Researcher: The target is a Roadblock/LAMTOR2 domain-containing protein from Candidatus Poseidoniales: MRANAYSPPTSPRNVIERLMRPLVSLDDVISLTVFEHDGFVIYQSENNSNHTAHQLGRWIELLSTVADTKNLTLVLENGHIILRKEKKFNVVLDLTRQANLGRARQTLEDCINELL

The starting antibody Fv, with heavy (HC) and light (LC) chains each numbered sequentially, is: VH: QVQLVQSGAEVKKPGASVKVSCKASGYTSTNDFSHWVRQAPGQGLEWMGTISVNSGKTNYAQKFQGRVSMTRDTSTSTVYMELSSLRYEDTAVYYCARANDDHLIIYYGIPFGYLEYWGQGTLVTVSS VL: QSVLTQPASVSGSPGQSITISCTGTSSDVVDLNLVSWYQQHPGKAPKLMIYEVSMRPSGVSSRFSGSKSGNTASLTISGLQAEDEADYYCFSLAGPGDLVFGGGTKLTVL

Predicted complex (target, then binder):
């Protein structure tokens, strides 16, 4: 069995980038970061990196309160953050204040289901 | 699966207090907030407040500050709402409600959830 | 007096589509991005029909849809049926830690 992150001759970043394109292409998505449970970044969208190793550590701590395959949504003054916990990785999705949270969450779900 | 069962109907006199219970079963969520909503006869729904089952922290609607007290007993998975200094206009059906555990939302540091699970309601009648 | 305003009543005939509105007094006070809609038949507890503007819970008919434009959220019921006759409430945030229902709309199916 091939490891879940890799395709020959491409890196896991290339596979994840292709599968996440529908989400990253939404107008109200600021950035998307896929990272392992220890904070190792697997993929980060080209829009901008807002997450240092320190910030990812904070997201990991917060996700410890969330069961696998569940979402945690933060509604903040400057925008929204959707955190998604999976068995082998995590996702942090930064959204503008105007984003449709339900549609963004559904698009994320659809993208993750393509991986699985 | 998730079931919320409330205590039975009550008849109280003006000036008394009432305490309504709501026992949860089948609930295994990280969203541990229980809400209380009331509905006077022929009237709309009115949100009263929220209690965290785990911490006991409460957040009350301004209208009820000073008259409402929400508590919980984690050993029995039961939350309580007590309304004091009852008036005739407090005659209503009182509902407990809890959010779906798949959609935890933190709104400006305050947990929020959609009210997917509802108790059967408890009629409280305030009458002389 | 709710900060979420709904019409007191709406009516339609079987098979028609109807829309129920929920208007916030100000975008600074009400956050309709988190609006949810509840159906209540007489003597019954409310039932969640729509959450986060447009999302349907499992088991809710696709005849129910939600949308938002500006400070107004809308619940649309297509293919109206007699069983849809009920009261409908919007629910959302009215500032940090303050949750509010709209005044409710009675739907009559003629």
């Amino acid at each position: 069995m091939r490891a879940n992150a890799y395709s020959p001759p491409t890196s896991p970043r290339n596979v994840i980038e292709r599968l996440m394109r529908p989400l990253v292409s939404l107008d109200d998505v600021i950035s998307l970061t896929v990272f392992e449970h220890d904070g190792f970044v697997i993929y980060q969208s080209e829009n901008n990196s807002n997450h240092t190793a320190h910030q990812l550590g904070r997201w990991i701590e917060l996700l410890s309160t969330v069961a696998d395959t569940k979402n945690l949504t933060l509604v903040l003054e400057n925008g929204h953050i959707i955190l998604r916990k999976e068995k082998k990785f995590n996702v942090v999705l930064d959204l503008t204040r105007q984003a449709n949270l339900g549609r963004a969450r559904q698009t994320l779900e659809d993208c993750i289901n393509e991986l699985l | 699966q998730v079931q919320l069962v409330q205590s039975g109907a009550e008849v109280k006199k003006p000036g008394a207090s009432v305490k309504v219970s709501c026992k949860a079963s089948g609930y295994t969520s990280t969203n541990d907030f229980s809400h209380w909503v009331r509905q006077a006869p022929g009237q709309g729904l009115e949100w009263m407040g929220t209690i965290s089952v785990n911490s006991g922290k409460t957040n009350y609607a301004q209208k009820f500050q000073g008259r409402v007290s929400m508590t919980r007993d984690t050993s029995t998975s039961t939350v309580y709402m007590e309304l004091s200094s009852l008036r005739y206009e407090d005659t209503a059906v009182y509902y407990c409600a809890r959010a779906n555990d798949d959609h935890l939302i933190i709104y400006y540091g305050i947990p929020f959830g959609y009210l997917e699970y509802w108790g059967q309601g408890t009629l409280v009648t305030v009458s002389s | 007096q709710s900060v979420l305003t709904q019409p007191a009543s709406v009516s339609g005939s079987p098979g028609q589509s109807i829309t129920i509105s929920c208007t916030g007094t100000s975008s600074d006070v009400v956050d309709l991005n988190l609006v949810s809609w509840y159906q209540q038949h007489p003597g019954k507890a409310p039932k969640l029909m729509i959450y986060e503007v447009s999302m349907r819970p499992s088991g809710v008919s696709s005849r129910f849809s939600g949308s938002k434009s500006g400070n107004t959220a809308s619940l649309t019921i297509s293919g109206l049926q007699a069983e849809d006759e009920a009261d409908y409430y919007c629910f959302s945030l009215a500032g940090p830690g303050d949750l509010v229902f709209g005044g409710g709309t009675k739907l009559t199916v003629l």

Modeller: All structures and binding outcomes here are predictions from modeled complexes, not measurements.

Researcher: What does HC L104→A with LC L34→E do?

Modeller: Predicted binding is weaker. In the starting design, HC L104 in CDR-H3 rests against target L72, and LC L34 in CDR-L1 against target V75. The variant cannot be placed reliably, so its contacts are unknown. Shortening one leucine and charging the other may both cost hydrophobic contact.

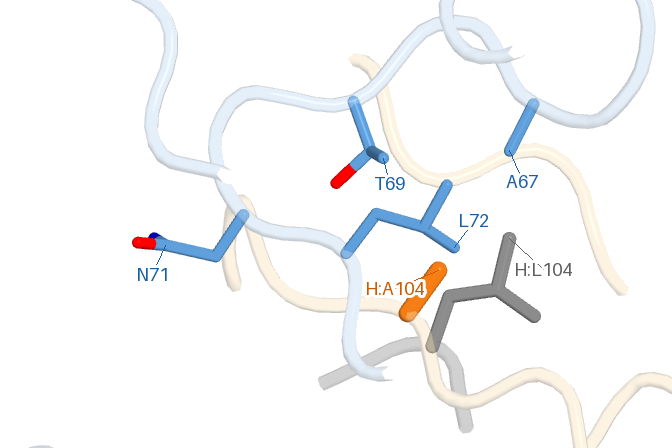
HC L104→A near target A67, T69, N71 and L72, with the old side chain gray, the new one orange and target residues blue. Each close-up shows one of several predicted models, with close polar atoms joined by dashes; the description keeps to bonds found in a majority of the models.

Researcher: And HC I105→V with LC D31→N?

Modeller: This is predicted to be deleterious. HC I105 only grazes target T73 and V75, whereas LC D31 forms a salt bridge with target R97. Losing that charge is a plausible cause, but no dependable pose emerges to check it.

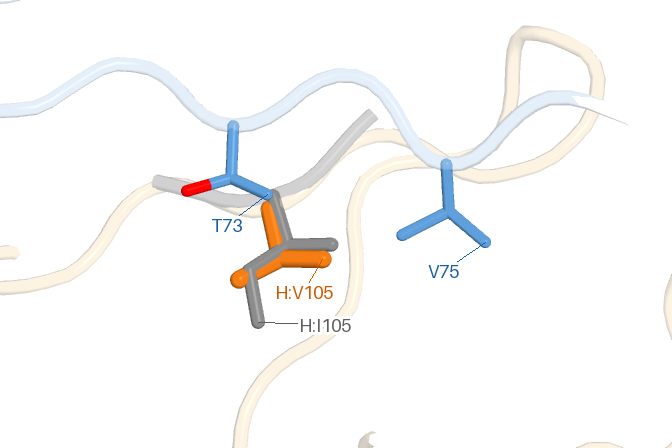
HC I105→V beside target T73 and V75.

Researcher: What about LC E52→Q/S54→G, in CDR-L2?

Modeller: The pair is expected to reduce affinity. LC E52 lies against target L101 and forms a salt bridge with target R105, while LC S54 brushes target N100 and R103. Glutamine removes the charge and glycine may loosen the loop, though the variant's placement is too uncertain to tell which matters.

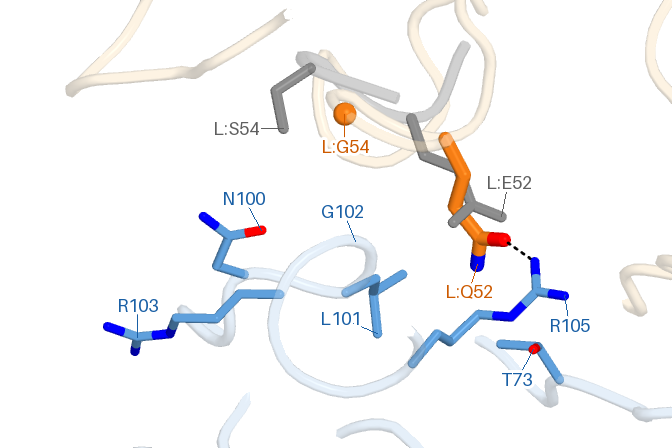
LC E52→Q/S54→G with target L101, G102, R103 and R105.

Researcher: How does HC L104→N/I106→K fare?

Modeller: It weakens predicted binding. Both original residues hydrogen-bond backbone to backbone with a target strand, HC L104 at T73 and HC I106 at T73 and V75, while their side chains cover target L72 and L74. The variant has no trustworthy pose; polar replacements probably suit those leucines poorly.

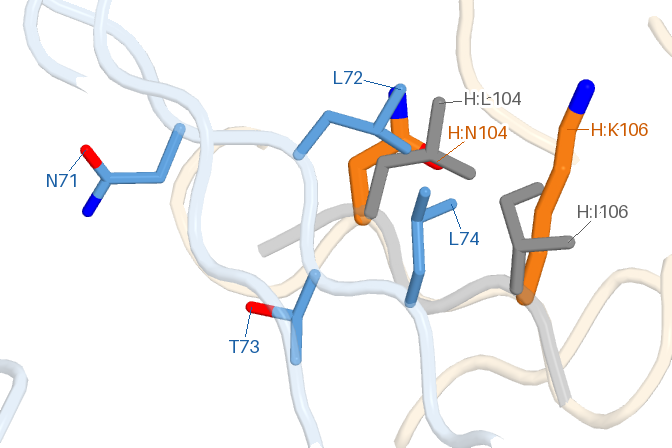
HC L104→N/I106→K along target N71, L72, T73 and L74.

Researcher: Suppose we take HC Y107→V with LC M55→E.

Modeller: Affinity is expected to fall. HC Y107 leans on target V75, and LC M55 on the helix at target G102 and Q106. A smaller side chain and a charged one might each spoil a packing contact, but the new complex is unresolved.

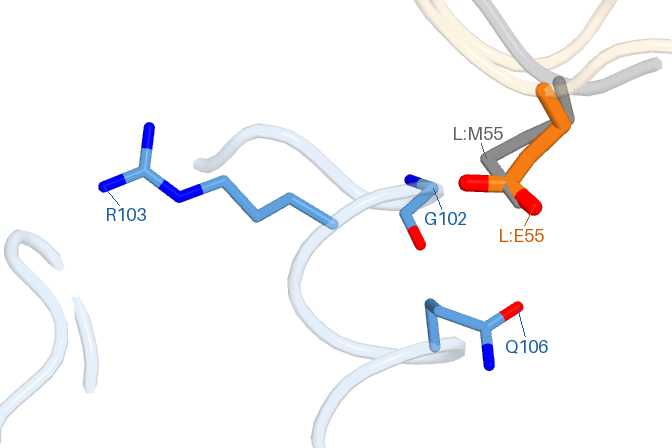
LC M55→E near target G102, R103 and Q106.

Researcher: What happens with HC D101→E and LC E52→Q?

Modeller: Predicted binding is weaker, with no reliable pose. HC D101 has only marginal contact with target K70, and LC Q52 cannot form the salt bridge to target R105. Both variants containing this glutamine fare badly, which casts suspicion on it without isolating it.

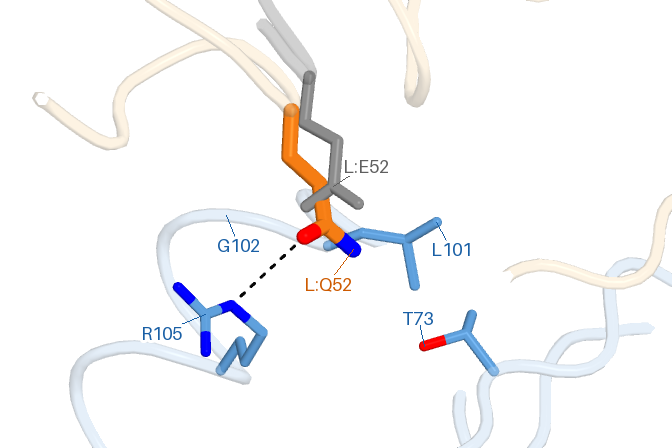
LC E52→Q with target T73, L101, G102 and R105.

Researcher: And HC L104→Q with LC E52→R?

Modeller: That combination is predicted to be deleterious, so the starting design remains the incumbent. Glutamine replaces the leucine covering target L72, and arginine puts a positive charge where glutamate paired with target R105. Repulsion is plausible, although no convincing complex is available to show it.

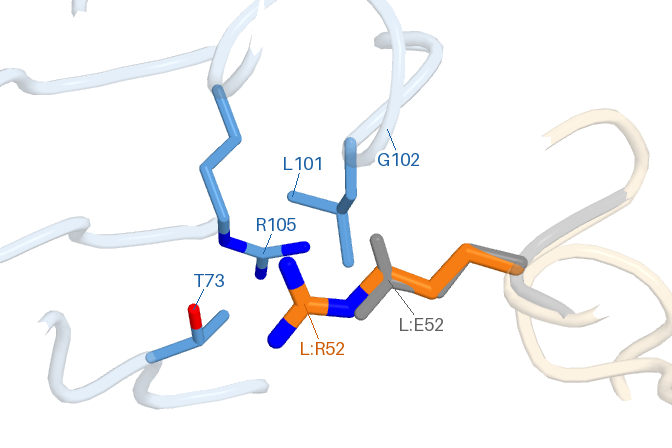
LC E52→R, laid onto the earlier design's pose, with target L101, G102 and R105.

Researcher: What comes of HC K57→E/H103→D?

Modeller: Predicted binding is stronger, and this variant becomes the incumbent. HC position 103 trades histidine's contact with target R105 for an aspartate hydrogen bond to target N71. Its neighbor HC D102 gains a backbone hydrogen bond with target K70, apparently extending the pairing along the strand. HC position 57, in CDR-H2, has no lasting target contact either way. That points toward HC D103, but both substitutions carry forward untested alone.

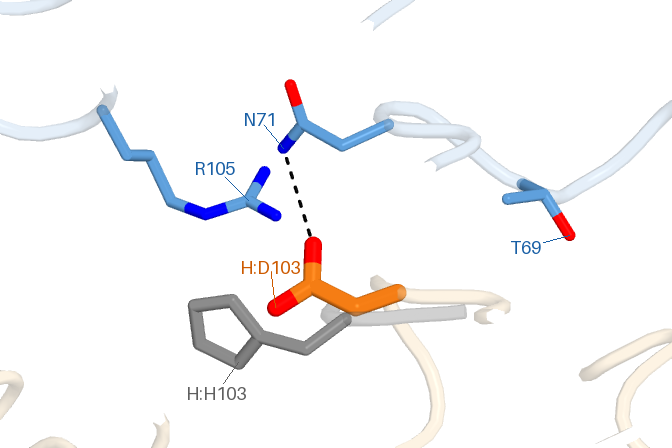
HC H103→D among target T69, N71 and R105.

Researcher: On that background, what about HC L104→D with LC M55→P?

Modeller: It is expected to reduce affinity greatly. In the incumbent, HC L104 nestles against target T69 and L72, with backbone bonds to target N71 and T73, and LC M55 touches target G102. The variant finds no secure placement. Aspartate would be costly to bury there, and proline could distort CDR-L2.

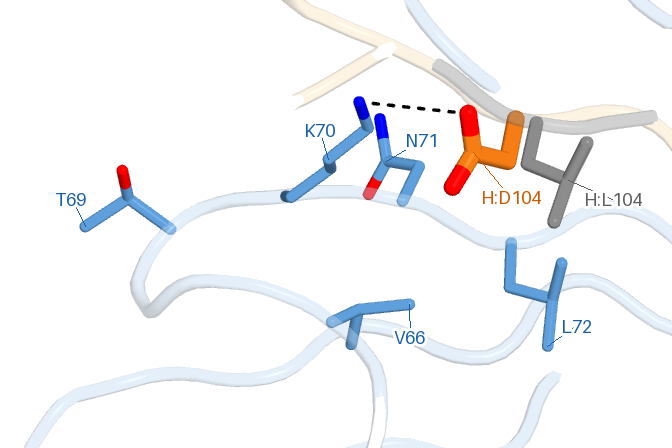
HC L104→D near target V66, T69, K70, N71 and L72.

Researcher: How about HC D101→P/I106→L?

Modeller: These are predicted to be beneficial, and both enter the incumbent. HC L106 keeps the backbone bonds to target T73 and V75 and now reaches target L72 as well as L74, so leucine's shape may fit this patch better. HC D101 hardly met target D68, whereas the proline's backbone hydrogen-bonds to target T69. HC T30 also swaps packing for a backbone hydrogen bond to target D68. Proline may steady the loop, though the credit cannot be divided.

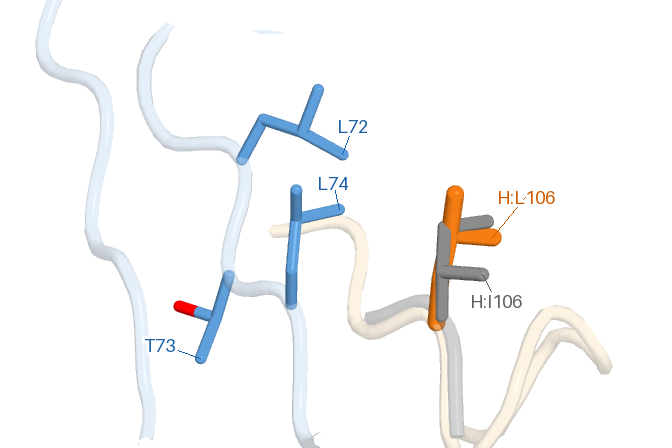
HC I106→L against target L72, T73 and L74.

Researcher: What is the result of LC E52→I/L93→P?

Modeller: Predicted binding is much stronger, making this the new incumbent. LC I52 gives up the salt bridge and sits against target L101 and R105. HC D103 takes over pairing with that arginine, releasing target N71. LC N33 gains hydrogen bonds to the backbone of target A99 and L101, while LC M55 leaves target G102.

So LC position 52 need not be acidic here. I infer that isoleucine supplies nonpolar packing that glutamine or arginine would not, while HC D103 satisfies the charge. LC position 93, in CDR-L3, makes no persistent target contact before or after, so any contribution from it is presumably indirect.

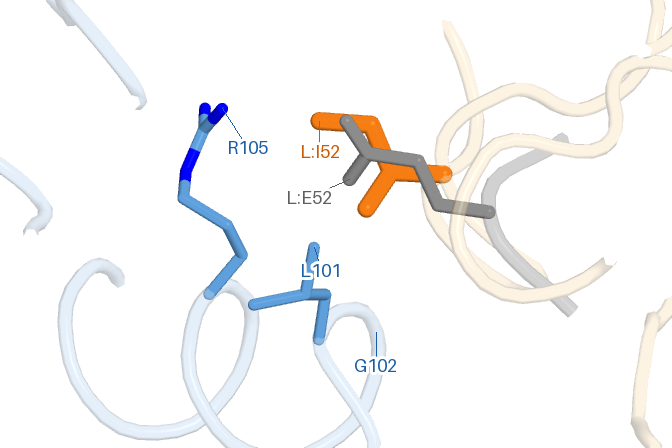
LC E52→I beside target L101, G102 and R105.

Researcher: What if HC Y108→A accompanies the reversion LC I52→E?

Modeller: Predicted binding is much weaker. HC Y108 lies across target V75, L76 and E77 and hydrogen-bonds to target R97; alanine keeps only the backbone bond to target V75. LC E52 reclaims target R105 and bonds to the backbone of target G102, but HC D103 returns to target N71, and LC N33 shifts from the backbone of target A99 and L101 to that of R97. Both the missing ring and this rearrangement could contribute.

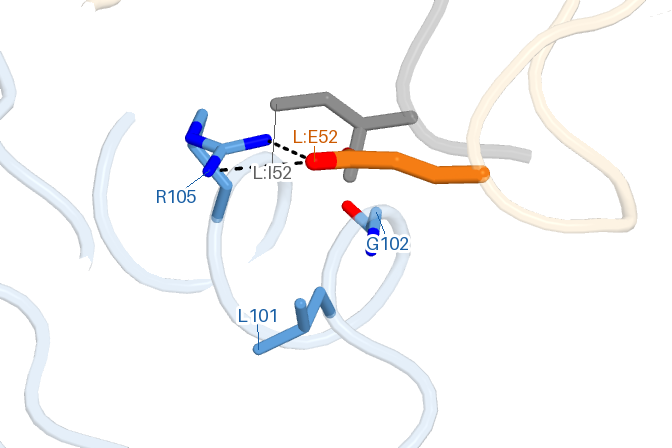
LC I52→E with target L101, G102 and R105.

Researcher: And HC S29→N/D102→N?

Modeller: They are predicted to be neutral, and the incumbent stays. HC position 29, in CDR-H1, still touches target D68, and HC position 102 retains its backbone bonds to target K70 and N71. Those bonds need no particular side-chain charge, which may explain the tolerance.

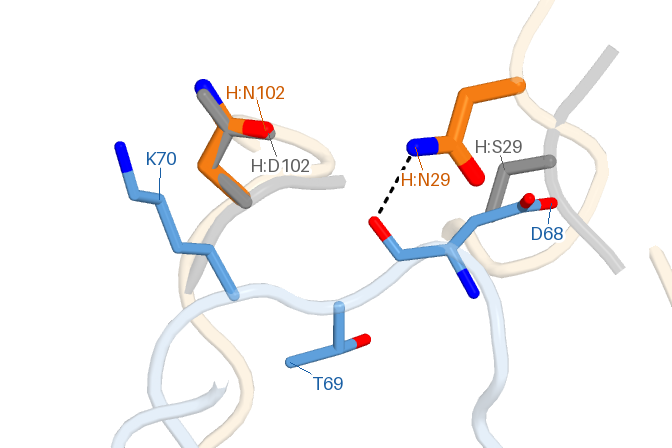
HC S29→N/D102→N near target D68, T69 and K70.

Researcher: What does HC Y108→L with LC I52→E give?

Modeller: A large drop in affinity is expected. Leucine preserves the backbone bond to target V75 and contact with target L76 and E77, but loses the packing against V75 and the hydrogen bond to target R97. LC E52 again takes target R105 from HC D103, and LC N33 shifts as before. A new hydrogen bond from LC S54 to target N100 does not compensate. Since both HC Y108 variants include the reversion, the tyrosine's own importance remains uncertain.

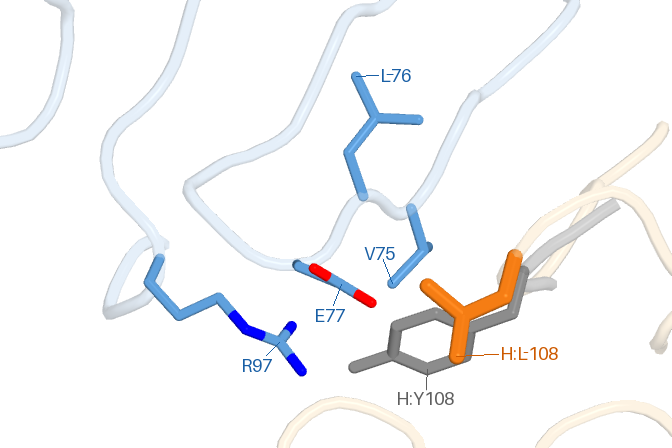
HC Y108→L with target V75, L76, E77 and R97.

Researcher: And HC L104→Q with LC Y51→K?

Modeller: This is predicted to be strongly deleterious. HC Q104 keeps its backbone bonds to target N71 and T73 but contacts target T69 instead of L72. LC Y51, a framework residue, only skims target R105; lysine brings a like charge close to it. LC I52 gains contact with target G102, but HC T30 loses its bond to target D68 and LC M55 leaves target Q106. Lost hydrophobic packing and repulsion are both reasonable explanations.

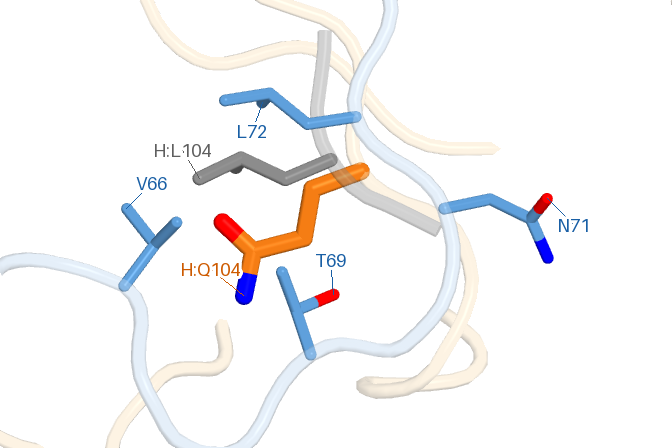
HC L104→Q near target V66, T69, N71 and L72.

Researcher: Which design comes out best overall?

Modeller: The one carrying HC K57→E/D101→P/H103→D/I106→L and LC E52→I/L93→P. Its interface is modeled with confidence, and predicted binding is much stronger than at the start. Its sequence is: VH: QVQLVQSGAEVKKPGASVKVSCKASGYTSTNDFSHWVRQAPGQGLEWMGTISVNSGETNYAQKFQGRVSMTRDTSTSTVYMELSSLRYEDTAVYYCARANPDDLILYYGIPFGYLEYWGQGTLVTVSS VL: QSVLTQPASVSGSPGQSITISCTGTSSDVVDLNLVSWYQQHPGKAPKLMIYIVSMRPSGVSSRFSGSKSGNTASLTISGLQAEDEADYYCFSPAGPGDLVFGGGTKLTVL

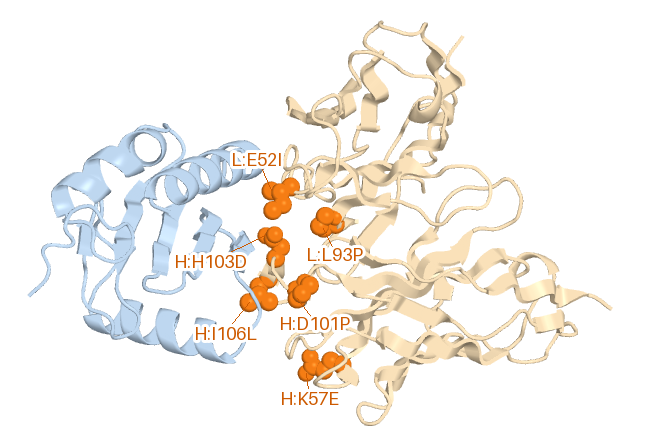
The whole final complex, with the target pale blue, the binder pale orange and side chains that differ from the start as orange spheres.

Researcher: So what does this target want from a binder?

Modeller: The predictions favor a CDR-H3 that pairs its backbone with target K70 through V75, using HC positions 102, 104, 106 and 108. Leucines at HC 104 and 106 cover target L72 and L74, HC Y107 and LC L34 meet target V75, and HC Y108 adds broad packing and a hydrogen bond to target R97. HC P101 bonds through its backbone to target T69, and HC positions 29 and 102 tolerate asparagine.

At the helix, they favor nonpolar LC I52 against target L101 and R105, acidic HC D103 pairing with that arginine, LC N33 bonding to the nearby target backbone, and LC M55 against target Q106. They disfavor small or polar residues at HC 104, lysine at HC 106, shrinking either CDR-H3 tyrosine, and positive charge near target R105. Because every substitution comes with a partner, each preference is an inference from pairs.